A tyrosine on a helix of RraB, the ribonuclease E inhibitor from Paracoccaceae, sits at the centre of the site considered here. Aspartates and a hydrophobic patch lie nearby, and another helix presents lysines and arginines. The binder is an antibody Fv. All structures are predicted, and every binding outcome is computed from their interfaces rather than measured.

Target sequence: MSDHAELKRENAKILRKLAKELDLSQPREIEFAAAFPTREQAQQAADYLNARAQSRALRATVIAAGDDFDCVLRVHMVPDLYDITDIESVLAEATDRFDGFETAWDFPG

Starting design: VH: EVKLVESGGGLGQPGGSLRLSCATSGFSYEVPEMNWARQPPGKALEWLGFIGNQILGGTTEYSASVKGRFTISRDNSQGILYLQMNTLRAEDSATYYCARPGPNDVWYWGQGTSVTVSS VL: DVLMTQTPLSLPVSLGDQASISCRFSQSLVDDDDSDLFEWYLQKSGQSPKLLIYKASNRASGVPDRFSGSGSGTDFTLKISRVEAEDLGVYYCFQSFDDKYTFGGGTKLEIK

Numbering runs sequentially along each chain, not by an antibody scheme. Binder residues are marked heavy or light, and unmarked residues belong to the target. Initially, both CDR3 loops surround the central Tyr82, CDR-H2 meets Asp83 and the hydrophobic patch, and CDR-L1 faces the basic helix. Each candidate is made from, and compared with, the best design so far, called the baseline.

Light Asp32→Tyr leaves the Fv a roughly equal binder in the prediction. This CDR-L1 aspartate has no steady target contact, whereas tyrosine rests against Arg9. Its neighbour, light Asp33, meanwhile loses contact with Lys13, so gains and losses may cancel. The mutation is not kept.

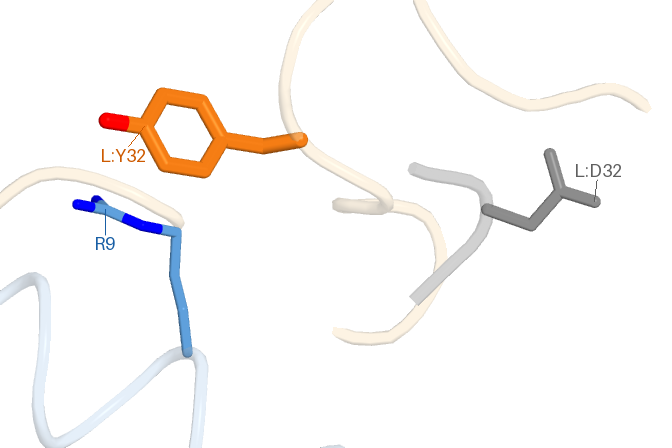
Light Asp32→Tyr beside Arg9, with the old binder laid onto the new pose, the old side chain gray, the new one orange and the target blue. Dashes in these pictures mark polar contacts in a single prediction; some don't hold up in repeat predictions, and the text doesn't count them.

The next change is heavy Leu56→Trp/light Leu37→Tyr/light Phe97→Arg, and the predicted outcome for binding is a decline. In CDR-H2, leucine lies against Ala53, Leu73, Ile87 and Val90; tryptophan trades this patch for Arg52. The CDR-L1 tyrosine reaches Ala12, Leu81 and Tyr82, but the CDR-L3 arginine gives up phenylalanine's packing against Arg9. Heavy Asn53 also loses its hydrogen bond to the Asp83 side chain. No single mutation can be blamed, and the baseline stands.

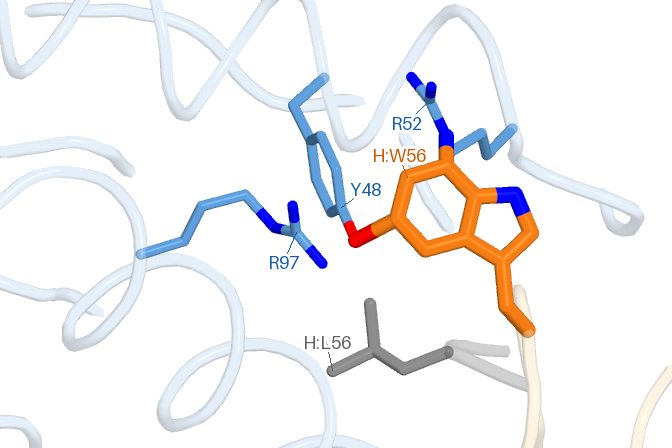
Heavy Leu56→Trp with Tyr48, Arg52 and Arg97, the old binder superimposed on the new pose.

The computed verdict on heavy Phe50→Pro is reduced binding. Neither residue makes steady contact with the target, yet heavy Asn53 loses its hydrogen bonds and packing with Asp83. Proline restricts the backbone and lacks an amide hydrogen, so it may distort CDR-H2 and harm the interface indirectly.

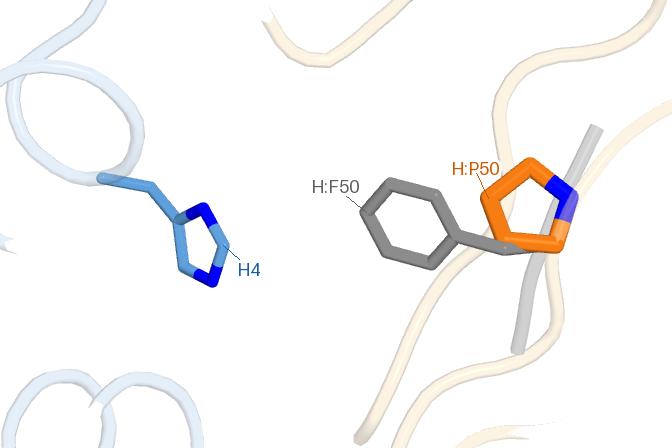
Heavy Phe50→Pro, shown with His4.

The modelled interface after heavy Pro32→Phe/light Asp34→Gly/light Leu37→Phe is plausibly less stable. Heavy position 32, in CDR-H1, only grazes the target either way. Light Phe37 adds packing against Lys8, Arg9, Ala12 and Leu81, but glycine removes the salt bridge to Arg9, and heavy Asn53 again loses its bond to Asp83. These polar losses may outweigh the added packing.

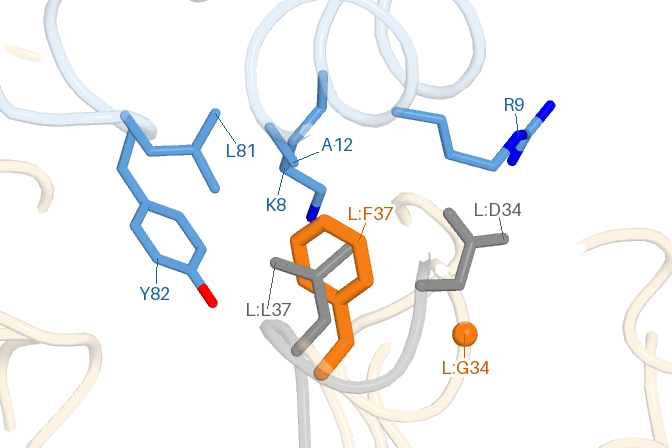
Light Leu37→Phe/light Asp34→Gly with Lys8, Arg9, Ala12, Leu81 and Tyr82.

Relative to the baseline, light Leu37→Tyr seems to leave predicted complex formation unaffected. Leucine scarcely reaches the target, while tyrosine presses against Ala12, Leu81 and Tyr82, perhaps offsetting a lost salt bridge between light Asp34 and Arg9. The mutation is not kept, but its neutrality suggests that it does not alone explain the decline of the earlier triple containing it.

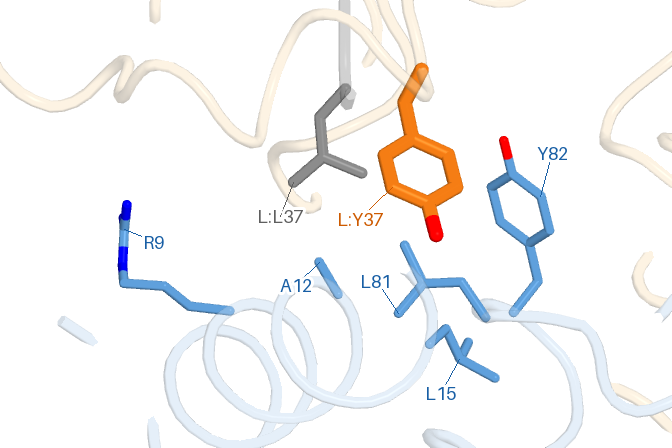
Light Leu37→Tyr among Arg9, Ala12, Leu15, Leu81 and Tyr82.

Heavy Asn53→Arg/heavy Ile55→Asn/light Asp33→Glu leaves the Fv a far weaker predicted binder. Arginine might seem suited to an acidic surface, but it loses asparagine's contacts with Asp83 and lies against Ile87. Heavy Asn55 gains a backbone hydrogen bond to Ala53 while giving up Ile87. Light Glu33 keeps a backbone bond to Arg16 but loses the salt bridge and packing. With both CDR-H2 and CDR-L1 disturbed, the damage cannot be apportioned.

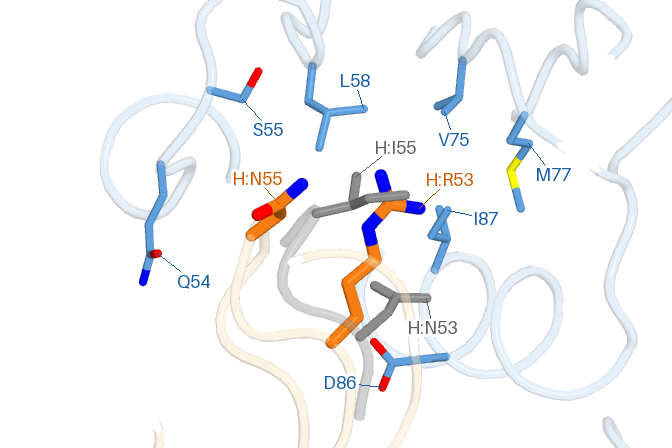
Heavy Ile55→Asn/heavy Asn53→Arg near Gln54, Leu58, Asp86 and Ile87.

Another candidate carries heavy Leu56→Ser/heavy Asp105→Gly/light Phe97→Ser, and predicted binding shows essentially no change. Heavy Ser56 leaves the hydrophobic patch for Asp86. Glycine in CDR-H3 gives up packing against Tyr82 but removes a negative charge near Asp80, and light Ser97 replaces packing against Arg9 with a backbone hydrogen bond. Relief of repulsion may balance the lost contacts. The baseline remains the starting design.

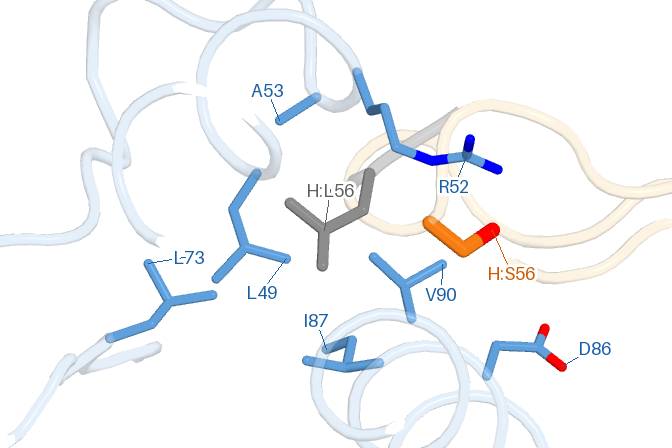
Heavy Leu56→Ser with Ala53, Leu73, Asp86, Ile87 and Val90.

The verdict on heavy Leu56→Val is unchanged predicted binding. The shorter side chain retains Ile87 and Val90 but no longer reaches Ala53 or Leu73, while heavy Val56 and heavy Gly57 gain backbone hydrogen bonds with Arg52. The loop apparently accommodates a smaller residue here, though valine is not carried forward.

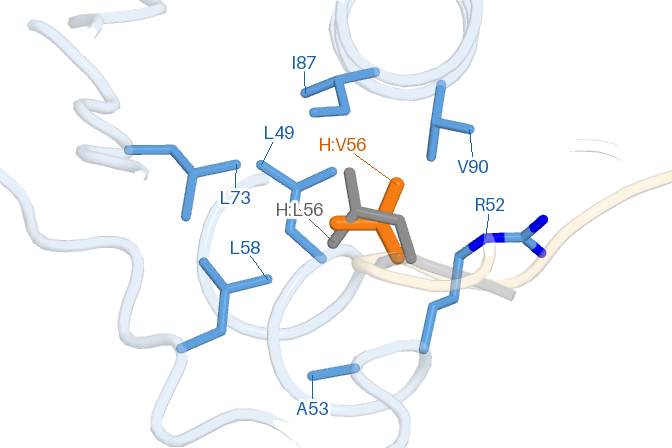
Heavy Leu56→Val with Arg52, Ala53, Leu73, Ile87 and Val90.

After heavy Asn53→Tyr, the computed interface is plausibly less stable. The ring packs broadly against Met77, Asp83, Asp86 and Ile87, and the backbone bond to Asp86 survives, but the hydrogen bonds to Asp83 disappear. Because this mutation stands alone, it is the clearest sign that extra surface contact may not replace a small, well-placed amide.

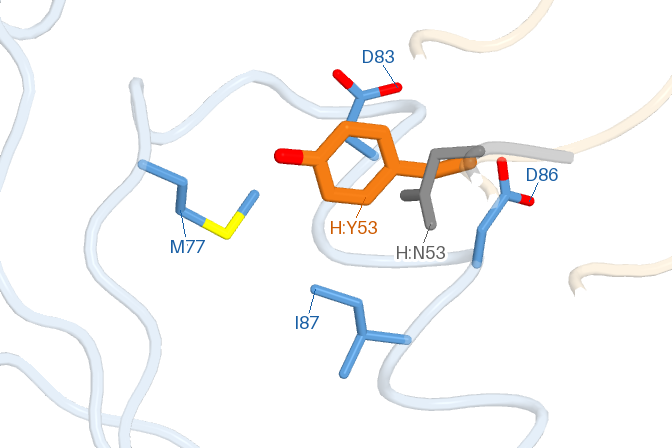
Heavy Asn53→Tyr with Met77, Asp83, Asp86 and Ile87.

Compared with the baseline, light Asp99→Met appears to leave modelled complex formation unaffected. The CDR-L3 aspartate hydrogen-bonds to Ser2 and His4, whereas methionine lies against Met1 and His4. The target's amino terminus seems to accept either polar or nonpolar contact, and the aspartate stays.

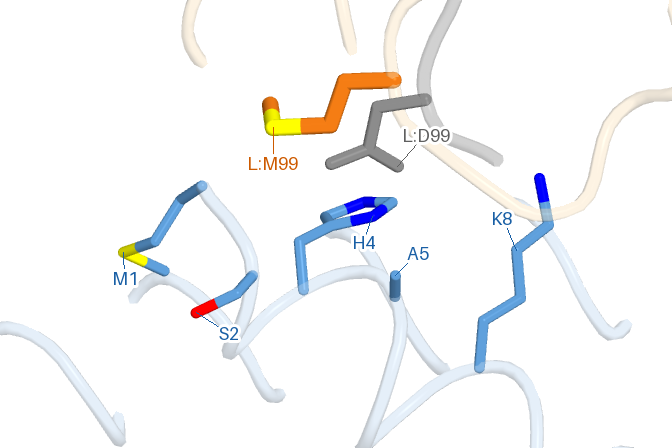
Light Asp99→Met beside Met1, Ser2, His4, Ala5 and Lys8.

Heavy Ile55→Leu makes the Fv a stronger predicted binder. Leucine keeps the backbone hydrogen bond with Gln54 and the packing against Leu58, but releases Ile87. Heavy Asn53 now packs against Asp86 and Ile87, losing its bond to the backbone of Asp83 while keeping the one to its side chain. Farther away, light Asp99 gains a salt bridge with Lys8. Moving the side-chain branch outward may let CDR-H2 settle more comfortably. This candidate becomes the baseline.

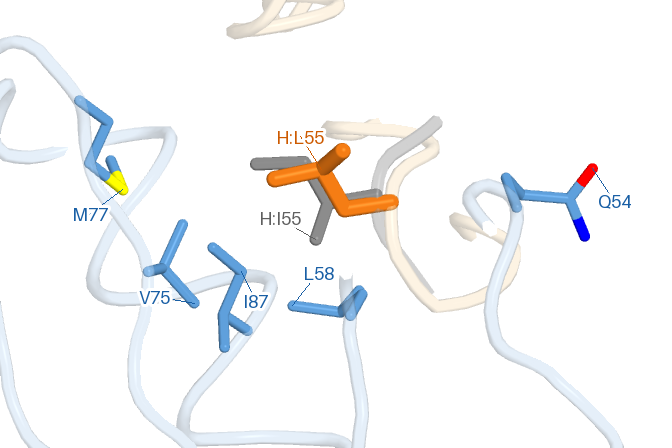
Heavy Ile55→Leu with Gln54, Leu58, Val75, Met77 and Ile87.

The binder next receives light Asp32→Ser, and the computed outcome is no appreciable change in binding. Neither side chain holds a steady target contact. Together with the earlier tyrosine, this suggests a tolerant position, and the baseline is retained.

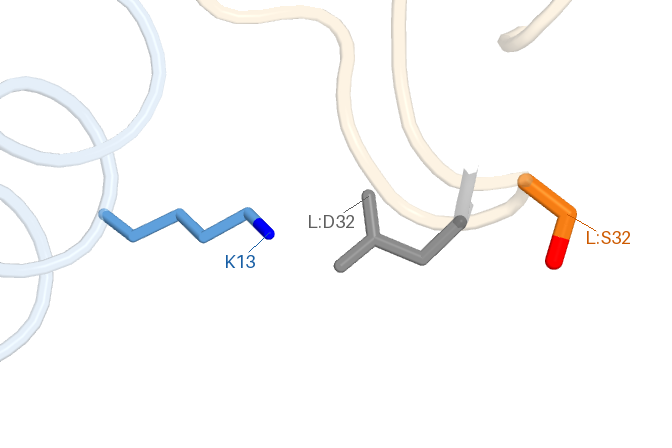
Light Asp32→Ser, shown with Lys13.

The predicted verdict on heavy Glu33→Gln is improved binding. This CDR-H1 glutamate places a negative charge close to Asp86. Glutamine, similar in size, preserves the packing against Tyr82 and the backbone bond to Asp83, and its neutral amide hydrogen-bonds to Asp86. The likely explanation is that a repulsion becomes an attraction. The mutation joins heavy Leu55 in the baseline.

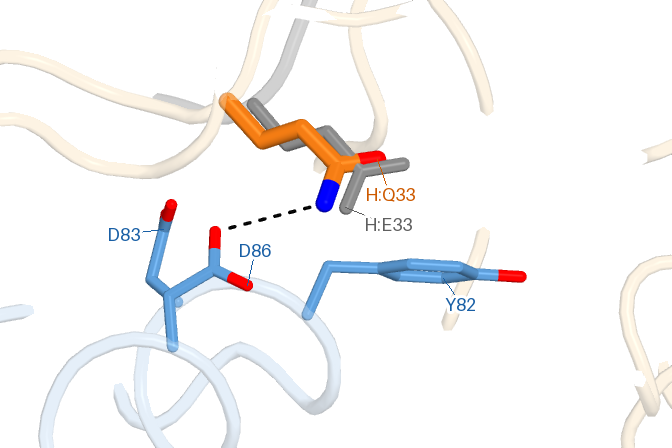
Heavy Glu33→Gln with Tyr82, Asp83 and Asp86.

With heavy Pro101→Trp, the modelled interface is plausibly less stable. Both residues pack against Tyr82 from CDR-H3, and tryptophan also reaches Asp80. The contacts do not explain the decline, although proline may help shape the loop.

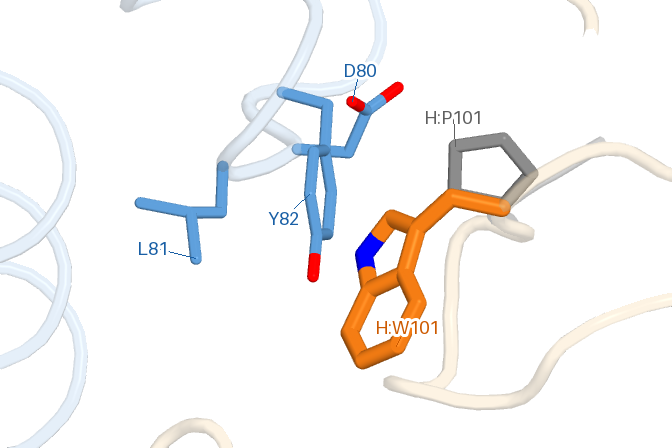
Heavy Pro101→Trp beside Asp80, Leu81 and Tyr82.

Relative to the baseline, light Ser96→Lys/light Phe97→Leu/light Asp98→Thr seems to disfavor complex formation in the prediction. Light positions 96 and 98 keep their backbone bonds to Lys8, and the former still engages Tyr82. Leucine packs against and forms a backbone bond with Arg9, which phenylalanine now only brushes. Elsewhere, heavy Gln33 loses its bond to Asp86. That loss, or a more positive CDR-L3 facing the basic helix, could be responsible. None of these mutations is kept.

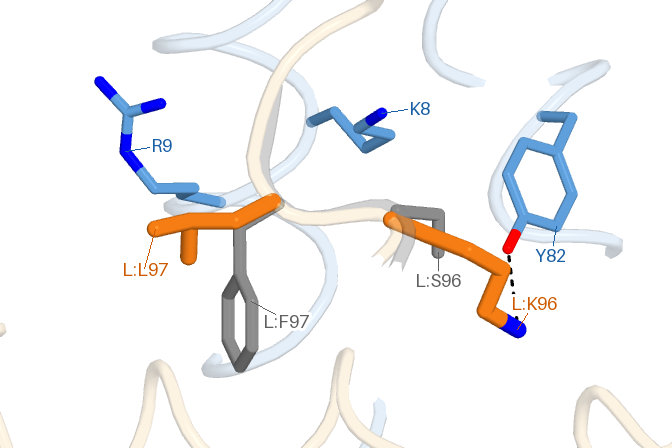
Light Ser96→Lys/light Phe97→Leu with Lys8, Arg9 and Tyr82.

Heavy Val31→Ser/heavy Gly52→Lys/light Ser96→Thr leaves the Fv a stronger binder by prediction. Heavy position 31 has no steady contact before or after, though nearby heavy Tyr29 gains packing against Val78 and Asp83 and a hydrogen bond to the latter. Where glycine hardly meets Asp86, lysine packs against it and His4, plausibly complementing the local negative charge. Threonine preserves serine's contacts with Lys8 and Tyr82. The mutations share the credit and enter the baseline together.

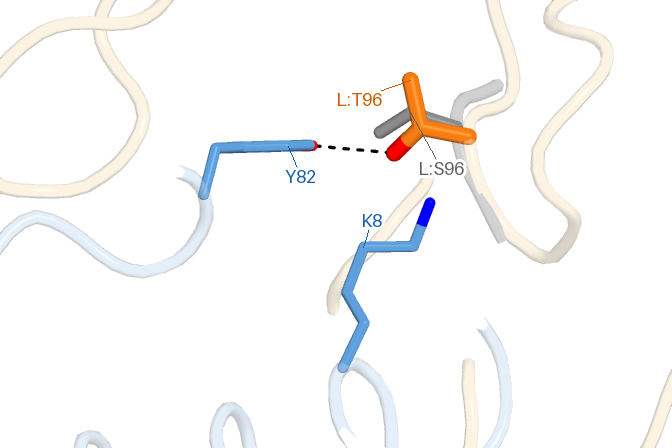
Light Ser96→Thr with Lys8 and Tyr82.

The best design overall therefore carries heavy Val31→Ser/heavy Glu33→Gln/heavy Gly52→Lys/heavy Ile55→Leu/light Ser96→Thr. Its predicted binding is far better than that of the starting design, and its interface is modelled with confidence.

Final design: VH: EVKLVESGGGLGQPGGSLRLSCATSGFSYESPQMNWARQPPGKALEWLGFIKNQLLGGTTEYSASVKGRFTISRDNSQGILYLQMNTLRAEDSATYYCARPGPNDVWYWGQGTSVTVSS VL: DVLMTQTPLSLPVSLGDQASISCRFSQSLVDDDDSDLFEWYLQKSGQSPKLLIYKASNRASGVPDRFSGSGSGTDFTLKISRVEAEDLGVYYCFQTFDDKYTFGGGTKLEIK

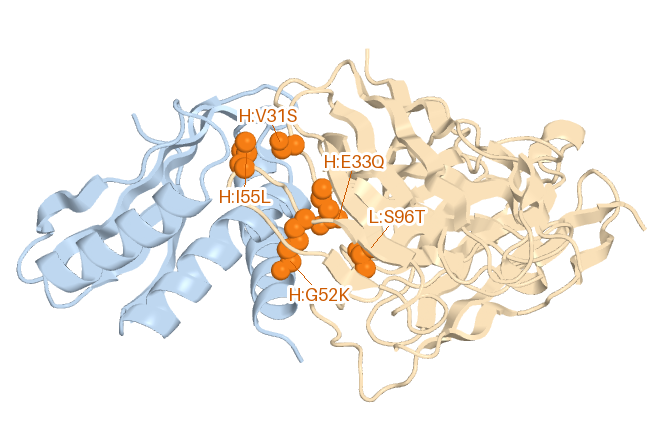
The final complex, with the target pale blue, the binder pale orange and side chains that differ from the start as orange spheres.

The predictions favor a binder that meets Asp83 and Asp86 with hydrogen-bond donors: asparagine at heavy 53 and glutamine at heavy 33, accompanied by heavy Tyr29 and, with less certain benefit, heavy Lys52. Every candidate that loses the bond between heavy position 53 and the Asp83 side chain fares worse. Beside the hydrophobic patch, leucine is preferred at heavy 55, while leucine or valine serves at heavy 56. Tyr82 is held by heavy Pro101, heavy Trp107 and a small hydroxyl side chain at light 96. Aspartates at light 34, 36 and 99 pair with Arg9, Arg16 and Lys8, although methionine is tolerated at light 99 in the starting design.

The predictions disfavor a negative charge beside Asp86, bulky replacements at heavy 53 or heavy 101, and proline at heavy 50. On this surface, adding aromatic bulk brings no predicted gain, whereas small adjustments of shape and charge can.